A surface that mixes exposed charges with small hydrophobic patches is hard to grip: water already solvates the charges well, so a binder must replace what it displaces while also fitting the nonpolar groups between them. Here such a surface belongs to ribosomal RNA small subunit methyltransferase G from Actinomycetota, and the binder is a nanobody. Every structure and every effect on binding below comes from computation, not measurement.

Target sequence: MAAGVVSALARLDAALGLGLPASADDRLRRFEVLLRERALPYGLIAETDSGRIWERHVLDCLRAAAVVEPTDRAAYDLGSGAGLPGVVVAIARPGLEVLLVESRRRRAAFLELAAEQLELPNVTVVGRRVEDLGDRVDLCFARALAPLQRSWAMARRLLRPGGRLVYFAGRGSRAPERLLGAVSIRLLETSVLERSGPLVIMTQQ

Starting nanobody: QLQLVESGGGLVQAGGSMRLSCAASRNIADYIVGWHRQAPGKQRELVAKIYGGKPMYADSVKGRFTISRDNTKNTVYLQMNSLKVEDTAVYYCAARPEFPFNYYWGQGTQVTVSS

Structure prediction before any mutation:
């Protein structure tokens, strides 16, 4: 009976209390199509993920929306690449401005296409290197950017006091006990995505 | 310093139209420009922006509002059609360069839509 089957998207939304906007499902599926048809051939996501884009990339990234608070105004997606997680978070959180930081021209062009095609007024593509950024924000995202300690070092100067880095860790990862300048470190985990590692959330002093 | 001054707000009946203007004190041709609004008791929200020459809209106003700019006059416009009571808010003009990401804000203009 089809009525008794709950999609992974619906289970993730319920598990994390995302409260997705009505248009999110359609925009997320359209982003999946862009990832398959444009990002994959450009080498922006791994060819080995071609059969798993929805779960491995789209749903995986959607978890970061749970960290966004109603008072958050702006976020950086550091080294955004194919817009993972930044585009997904922007779809889930229309009130958050998401700055997709990507210095590689071809990657930035894909991000512009995605923002246009998905009609995301809350997305801005920043074609600069992370080290050239100066404005502080409420959130930074890091997925496949650098090891945790290096990602934290990059993010902390870009975070206002109380701002947070959301780091996409590998399966079996544990949060470090301490990081210079971090007033808290916590994990976000869910059983809905069995193949995903935790999110490590680090709060700037 | 960039100053932004909104004009064109006021009272309008539901179903009506109104055009807002935002005069900039200097050239903003290479700025990202937009309109935000804040209803009583609510947080300020994006309404529309022009980014890379392309207008983009919040879902709540798509098809009813049109953002445009005249770079020779350093002016940004918001044409609001088919107005609803829910559109009642203070409307703010916003502009920023692509870098640094500091927003400049106008003082706001009240739009009141009566039933």
């Amino acid at each position: 009976m089809a009525a008794g089957v709950v999609s992974a998207l619906a289970r993730l939304d319920a598990a994390l209390g995302l409260g997705l906007p009505a248009s999110a499902d359609d925009r997320l599926r359209r982003f999946e199509v862009l990832l398959r048809e444009r990002a994959l051939p450009y080498g922006l996501i791994a060819e080995t993920d071609s059969g798993r884009i929805w779960e491995r990339h789209v749903l995986d990234c959607l978890r970061a929306a749970a960290v966004v608070e109603p008072t958050d105004r702006a976020a950086y997606d550091l080294g955004s690449g194919a817009g993972l997680p930044g585009v997904v978070v922007a779809i889930a959180r229309p009130g958050l401005e998401v700055l997709l930081v990507e210095s590689r021209r071809r990657r930035a062009a894909f991000l512009e296409l995605a923002a246009e095609q998905l009609e995301l007024p809350n997305v801005t593509v920043v074609g600069r290197r992370v080290e050239d950024l100066g404005d502080r924000v409420d959130l930074c995202f890091a997925r496949a950017l650098a090891p945790l300690q290096r990602s934290w070092a990059m993010a902390r100067r870009l975070l206002r006091p109380g701002g947070r880095l959301v780091y996409f860790a590998g399966r079996g990862s544990r949060a470090p006990e301490r990081l210079l300048g971090a007033v808290s470190i916590r994990l976000l985990e869910t059983s809905v995505l069995e193949r995903s590692g935790p999110l490590v959330i680090m709060t700037q002093q | 310093q960039l100053q932004l001054v909104e004009s064109g707000g006021g009272l309008v009946q539901a179903g009506g139209s109104m055009r807002l203007s935002c005069a900039a004190s200097r050239n903003i041709a290479d700025y990202i420009v937009g309109w935000h609004r804040q209803a009583p008791g609510k947080q300020r929200e994006l309404v529309a922006k022009i980014y890379g020459g392309k207008p983009m809209y919040a879902d709540s106003v798509k098809g009813r509002f049109t953002i445009s700019r005249d770079n020779t006059k350093n002016t940004v416009y918001l044409q609001m059609n088919s107005l609803k009571v829910e559109d009642t808010a203070v409307y703010y003009c916003a502009a920023r360069p692509e870098f640094p990401f500091n927003y400049y804000w106008g003082q706001g203009t009240q739009v009141t839509v009566s039933s």

Residues are numbered sequentially along each chain, not by an antibody scheme. Each mutant is made from and compared with the parent sequence, meaning the best design so far.

## Mutant 1: F101A

F101, in the nanobody's CDR3 loop, rests against target Y76, L99, V126, L133 and D135, and makes a backbone hydrogen bond to D135. Cutting it back to alanine is predicted to diminish binding. The mutant has no reliable modelled pose, which suggests that the starting interface depends on this ring's packing.

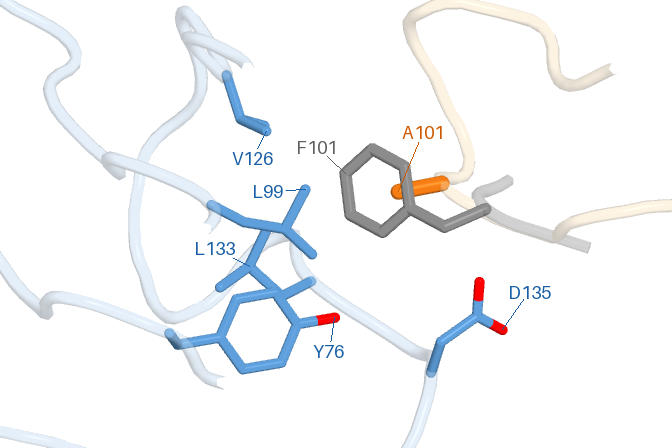
F101A near target Y76, L99, V126 and D135, with the old side chain gray, the new one orange and target residues blue. Only one of the repeated predictions is pictured each time, with dashes for its possible hydrogen bonds; the text goes by what most predictions agree on, which may be fewer bonds.

## Mutant 2: K49Q and Y103N

K49 in CDR2 lies against target P121 and hydrogen-bonds to T124 and the backbone of P121 and V123. Y103 in CDR3 touches and hydrogen-bonds to target E97. With both replaced, predicted affinity decreases, and the binder cannot be placed with confidence. The shorter amides may fall short of these partners, though neither mutation can be blamed separately.

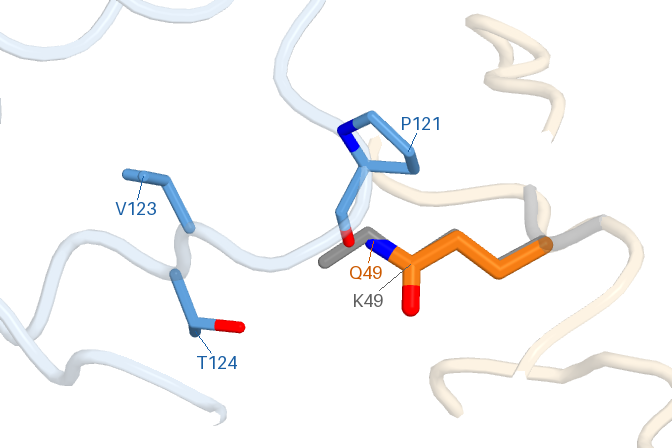
K49Q, overlaid on the parent's pose, with target P121, V123 and T124.

## Mutant 3: K54F and R96K

K54 in CDR2 forms a salt bridge with target E116, while R96 in CDR3 pairs with target E97 and hydrogen-bonds to T124. The double mutation is predicted to be damaging, and no dependable pose emerges. Phenylalanine cannot form a salt bridge, and lysine lacks arginine's broad hydrogen-bonding head; either loss could matter.

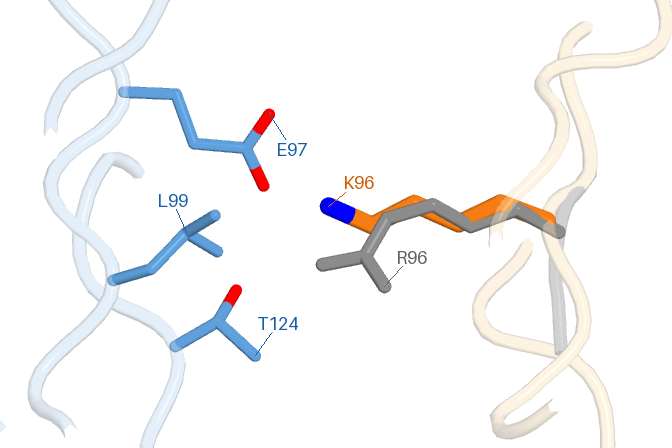
R96K, overlaid on the parent's pose, with target E97, L99 and T124.

## Mutant 4: Y51D and F101A

Y51 in CDR2 contacts target E112 and T124, hydrogen-bonding to E112 and the V125 backbone, while binder F101 covers the patch around target L99. Computed binding goes down, leaving the pose uncertain. Aspartate could repel E112, but F101A is already unfavorable alone in this parent sequence, so the share of Y51D is unknown.

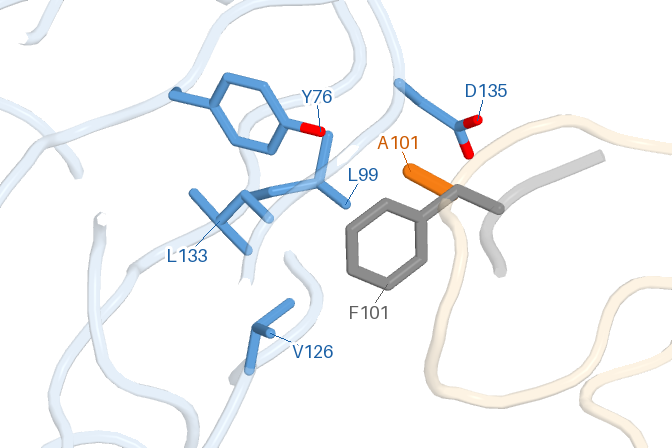
F101A beside target Y76, L99, V126, L133 and D135.

## Mutant 5: Y51L

Leucine now replaces binder Y51, whose hydroxyl reaches target E112 and V125. The mutation is predicted to destabilize the complex. There is no trustworthy pose to inspect, but a purely nonpolar side chain may suit these polar neighbors poorly.

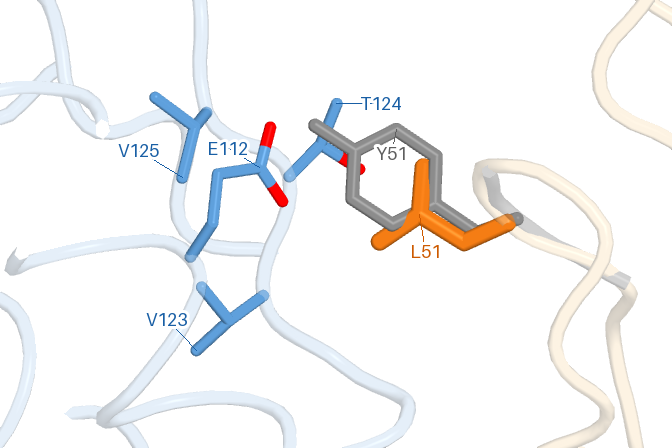
Y51L beside target E112, V123, T124 and V125.

## Mutant 6: P100R

P100 in CDR3 only grazes target D135. With arginine here, predicted affinity increases, and this mutant becomes the parent sequence. R100 forms a salt bridge with D135, the likely source of the gain. Next door, binder F101 trades contact with target Y76 for A74.

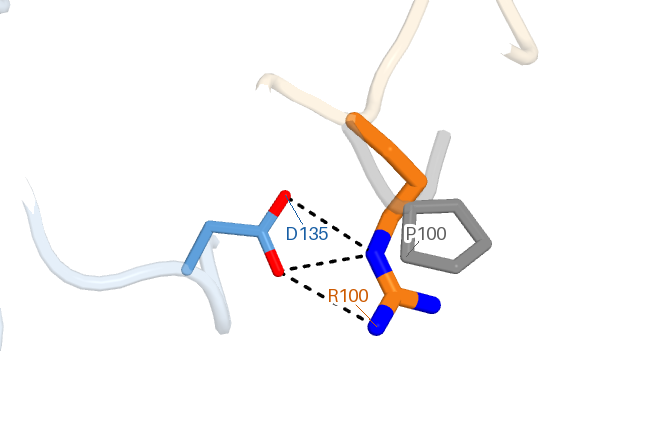
P100R beside target D135.

## Mutant 7: F99W

F99 in CDR3 leans on target R128. Tryptophan is predicted to boost binding and is carried forward. The partner is still R128, but the larger indole ring probably offers a better face for arginine's flat, positively charged end.

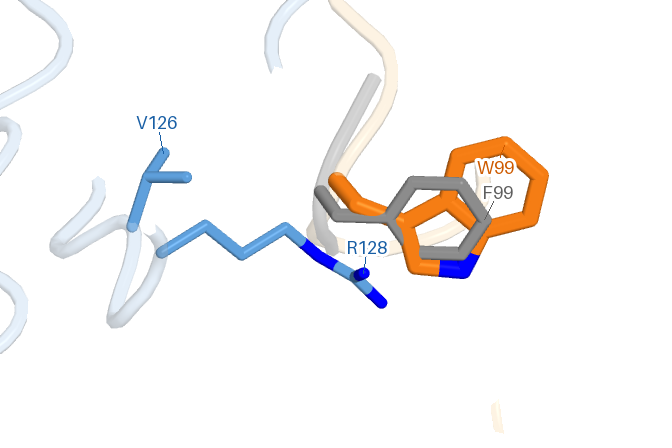
F99W beside target V126 and R128.

## Mutant 8: I28T

I28 in CDR1 has no lasting contact with the target. Computed binding goes up with threonine, so T28 joins the parent sequence. It makes no steady contact either. Elsewhere, binder F101 regains target Y76, and binder N102 loses a backbone hydrogen bond to target D135. These shifts do not clearly explain the gain.

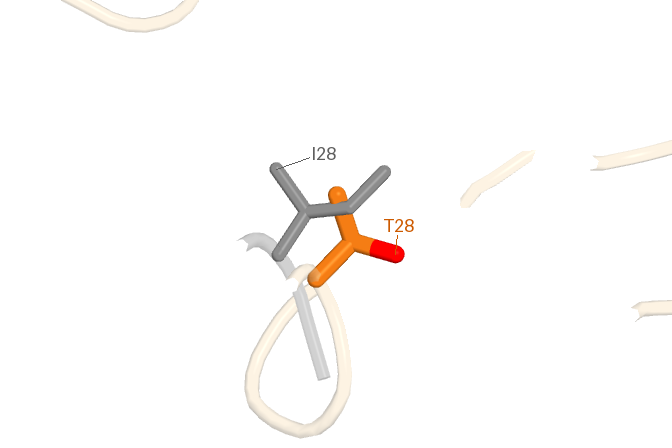
I28T, with no target residue near enough to draw.

## Mutant 9: I32T

I32, also in CDR1, just brushes target T124. The same swap to threonine is here predicted to be severely damaging, and it is discarded. T32 has no persistent target contact, while binder Y51 picks up packing against target E112. So small a change in contacts does not account for so large a loss; isoleucine may help support the binding loops.

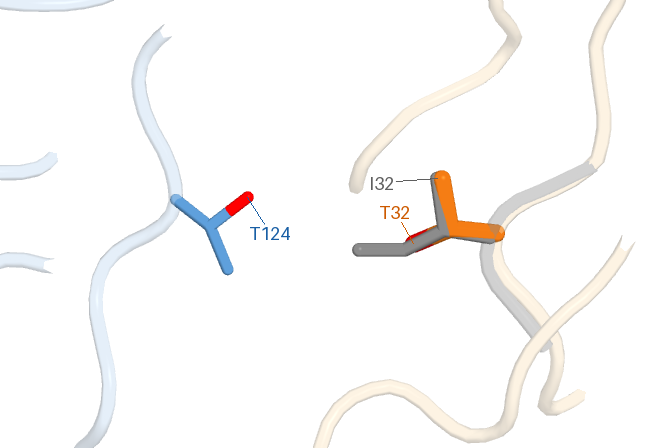
I32T beside target T124.

## Mutant 10: W99M

Binder W99, which lies against target R128, is changed to methionine. Predicted affinity decreases. M99 still reaches R128, but a flexible chain presumably makes a poorer platform for arginine than a broad aromatic ring.

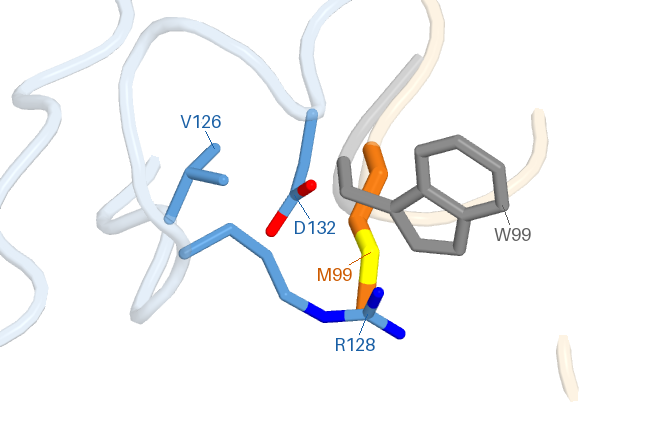
W99M beside target V126, R128 and D132.

## Mutant 11: E98R

E98 in CDR3 makes only glancing contact with target L99, T124, V125 and V126. Reversing its charge is predicted to be tolerated, with no clear gain, so the parent sequence stands. R98 forms a salt bridge with target E112, rests on T124 and hydrogen-bonds to the V125 backbone. However, binder K49 loses its hydrogen bond to T124, and the effects may cancel.

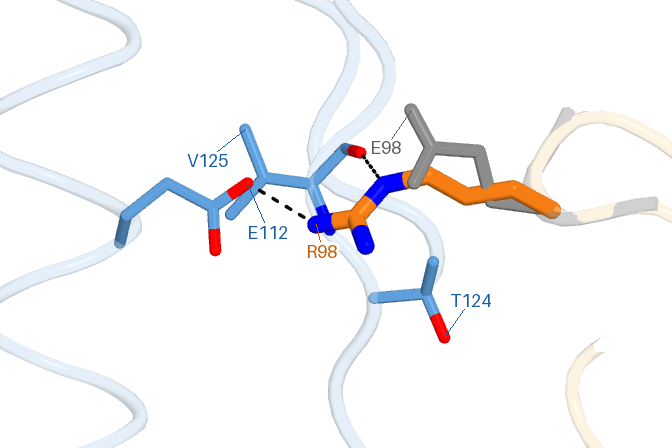
E98R beside target E112, T124 and V125.

## Mutant 12: K49W and A58W

In CDR2, K49 hydrogen-bonds to target P121, V123 and T124, and A58 lightly touches P121. Together, the tryptophans are predicted to diminish binding. W58 adds packing against target P94 and P121, and W49 keeps the P121 contacts but drops the bonds to V123 and T124. Added bulk seems not to repay the lost polar contacts, although neither mutation is tested alone.

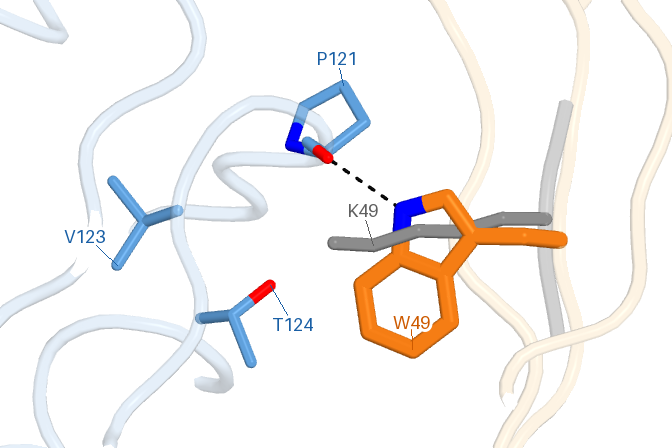
K49W beside target P121, V123 and T124.

## Mutant 13: R96L and R100S

These CDR3 arginines pair with target acids, R96 with E97 and R100 with D135. Computed binding goes down sharply when both are replaced, and no convincing pose remains. Losing the salt bridges is the likely cause, though the cost cannot be divided between the positions.

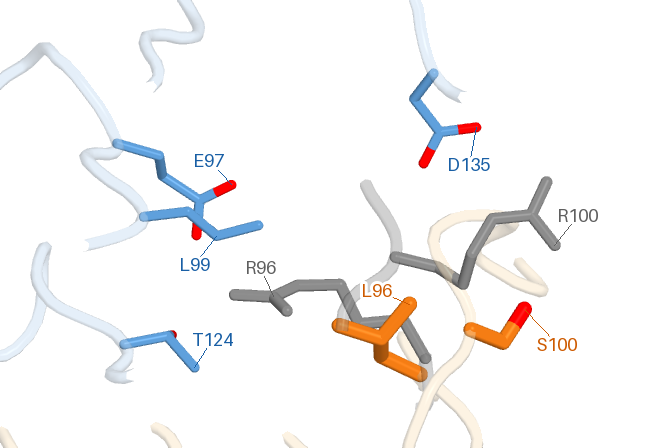
R96L and R100S, overlaid on the parent's pose, with target E97, L99, T124 and D135.

## Mutant 14: W99Y

Tyrosine takes the place of binder W99 against target R128. This is predicted to destabilize the complex, although the contact persists. Since phenylalanine, methionine and tyrosine all trail tryptophan, the size of the aromatic surface appears to matter.

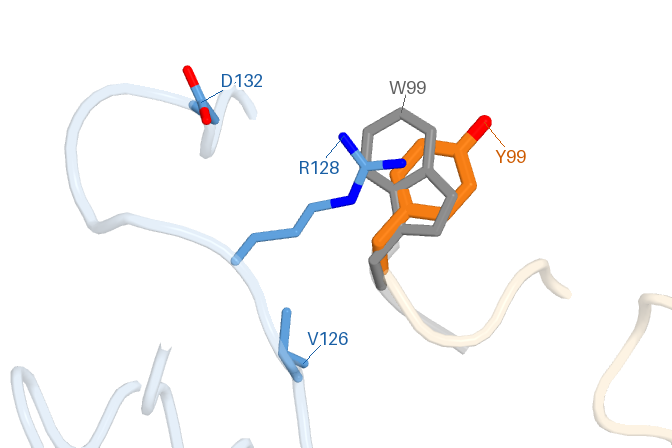
W99Y beside target V126, R128 and D132.

## Mutant 15: Y51N

In the current parent sequence, Y51 touches target T124 and hydrogen-bonds to E112 and the V125 backbone. Predicted affinity is about unchanged with asparagine, and tyrosine is retained. N51 only skims T124, and binder E98 now sits near the like-charged target E112. The tyrosine's bonds thus seem dispensable here. Asparagine's polarity may suit the site better than leucine does, but the two are tested in different parents.

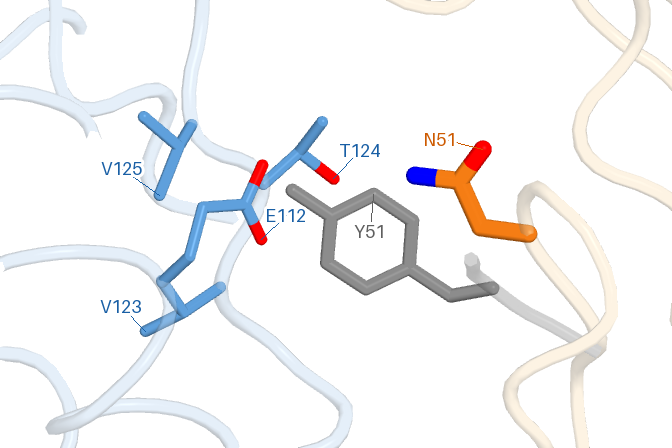
Y51N beside target E112, V123, T124 and V125.

## Mutant 16: I32L

Binder I32, at the edge of target T124, is exchanged for its isomer leucine. Computed binding goes down. L32 keeps the faint contact, but binder K49 loses its hydrogen bond to T124. Taken with I32T, this suggests that the position needs both isoleucine's shape and its hydrophobicity.

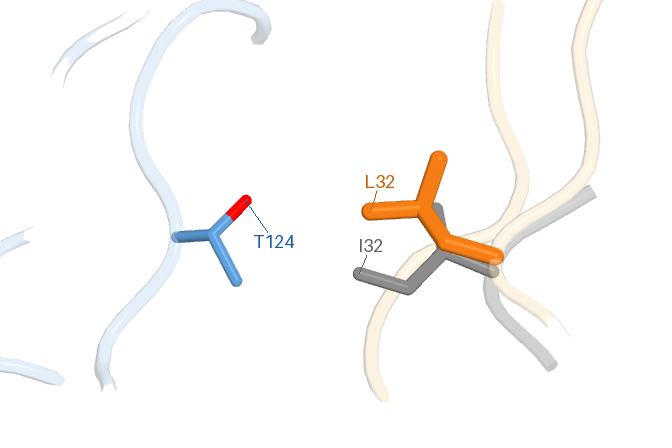
I32L beside target T124.

## Mutant 17: R100Y

Binder R100 lies against target D135 and forms a salt bridge with it. Tyrosine is predicted to diminish binding greatly. Y100 still touches D135 but has no charge to offer, and binder F101 loses contact with target Y76. As with P100R, positive charge looks like the deciding property.

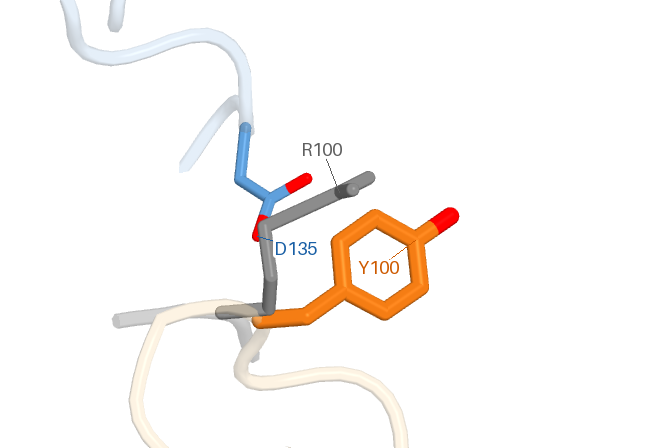
R100Y beside target D135.

## Mutant 18: E98K and F101A

Binder E98 sits loosely by target L99 and T124 through V126, while binder F101 packs against target A74, A75, Y76, E97, L99, D135 and V137. The pair of mutations is predicted to be strongly advantageous, and both are kept.

K98 forms a salt bridge with target E112 and rests on T124. A101 retains contact with target L99 and D135, including the backbone hydrogen bond, and binder N102 gains packing and its own backbone bond to D135. Meanwhile, binder K49 loses its bond to target T124, and K54 its packing on target E116.

F101A is unfavorable in the starting design, so its effect probably depends on context: with K98, W99 and R100 holding the loop, a small residue may let it settle against D135. Neither mutation is tested alone in this parent, and E98R reaches E112 without a gain, so the new salt bridge cannot simply take the credit.

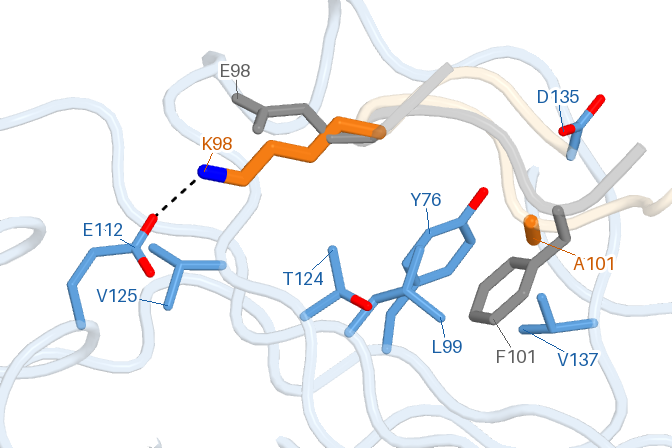
E98K and F101A with target Y76, L99, E112, T124 and D135.

## What the predictions favor

Mutant 18 is the best design overall. It carries I28T, E98K, F99W, P100R and F101A, has a confidently modelled interface, and is predicted to bind far better than the start.

Final nanobody: QLQLVESGGGLVQAGGSMRLSCAASRNTADYIVGWHRQAPGKQRELVAKIYGGKPMYADSVKGRFTISRDNTKNTVYLQMNSLKVEDTAVYYCAARPKWRANYYWGQGTQVTVSS

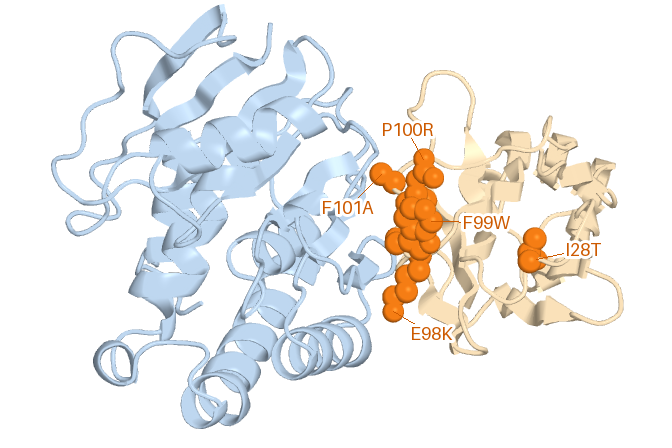
The whole final complex, with the target pale blue, the binder pale orange and side chains that differ from the start as orange spheres.

The predictions favor a CDR3 that meets the target's acids with positive charges: R96 for E97, K98 for E112 and, with the clearest evidence, R100 for D135. They also favor tryptophan at binder position 99 against target R128. Alanine at 101 is favored only alongside the other mutations, where the backbone of binder residues 101 and 102 engages D135.

Around this loop, the modelled interface keeps binder K49 on the target backbone at P121 and V123, and hydrophobic L46 and M56 against that proline. Binder K54, D59, K62 and Y103 supply polar partners for target E116, R27, E119 and E97, respectively. In CDR1, isoleucine is preferred at 32 and threonine at 28, for reasons the contacts leave unclear, while CDR2 position 51 accepts tyrosine or asparagine.

The predictions argue against removing the CDR3 arginines, shrinking W99, replacing I32 or placing leucine at 51. From paired mutations only, they also caution against exchanging K49, K54 or Y103 for side chains that cannot keep their polar contacts.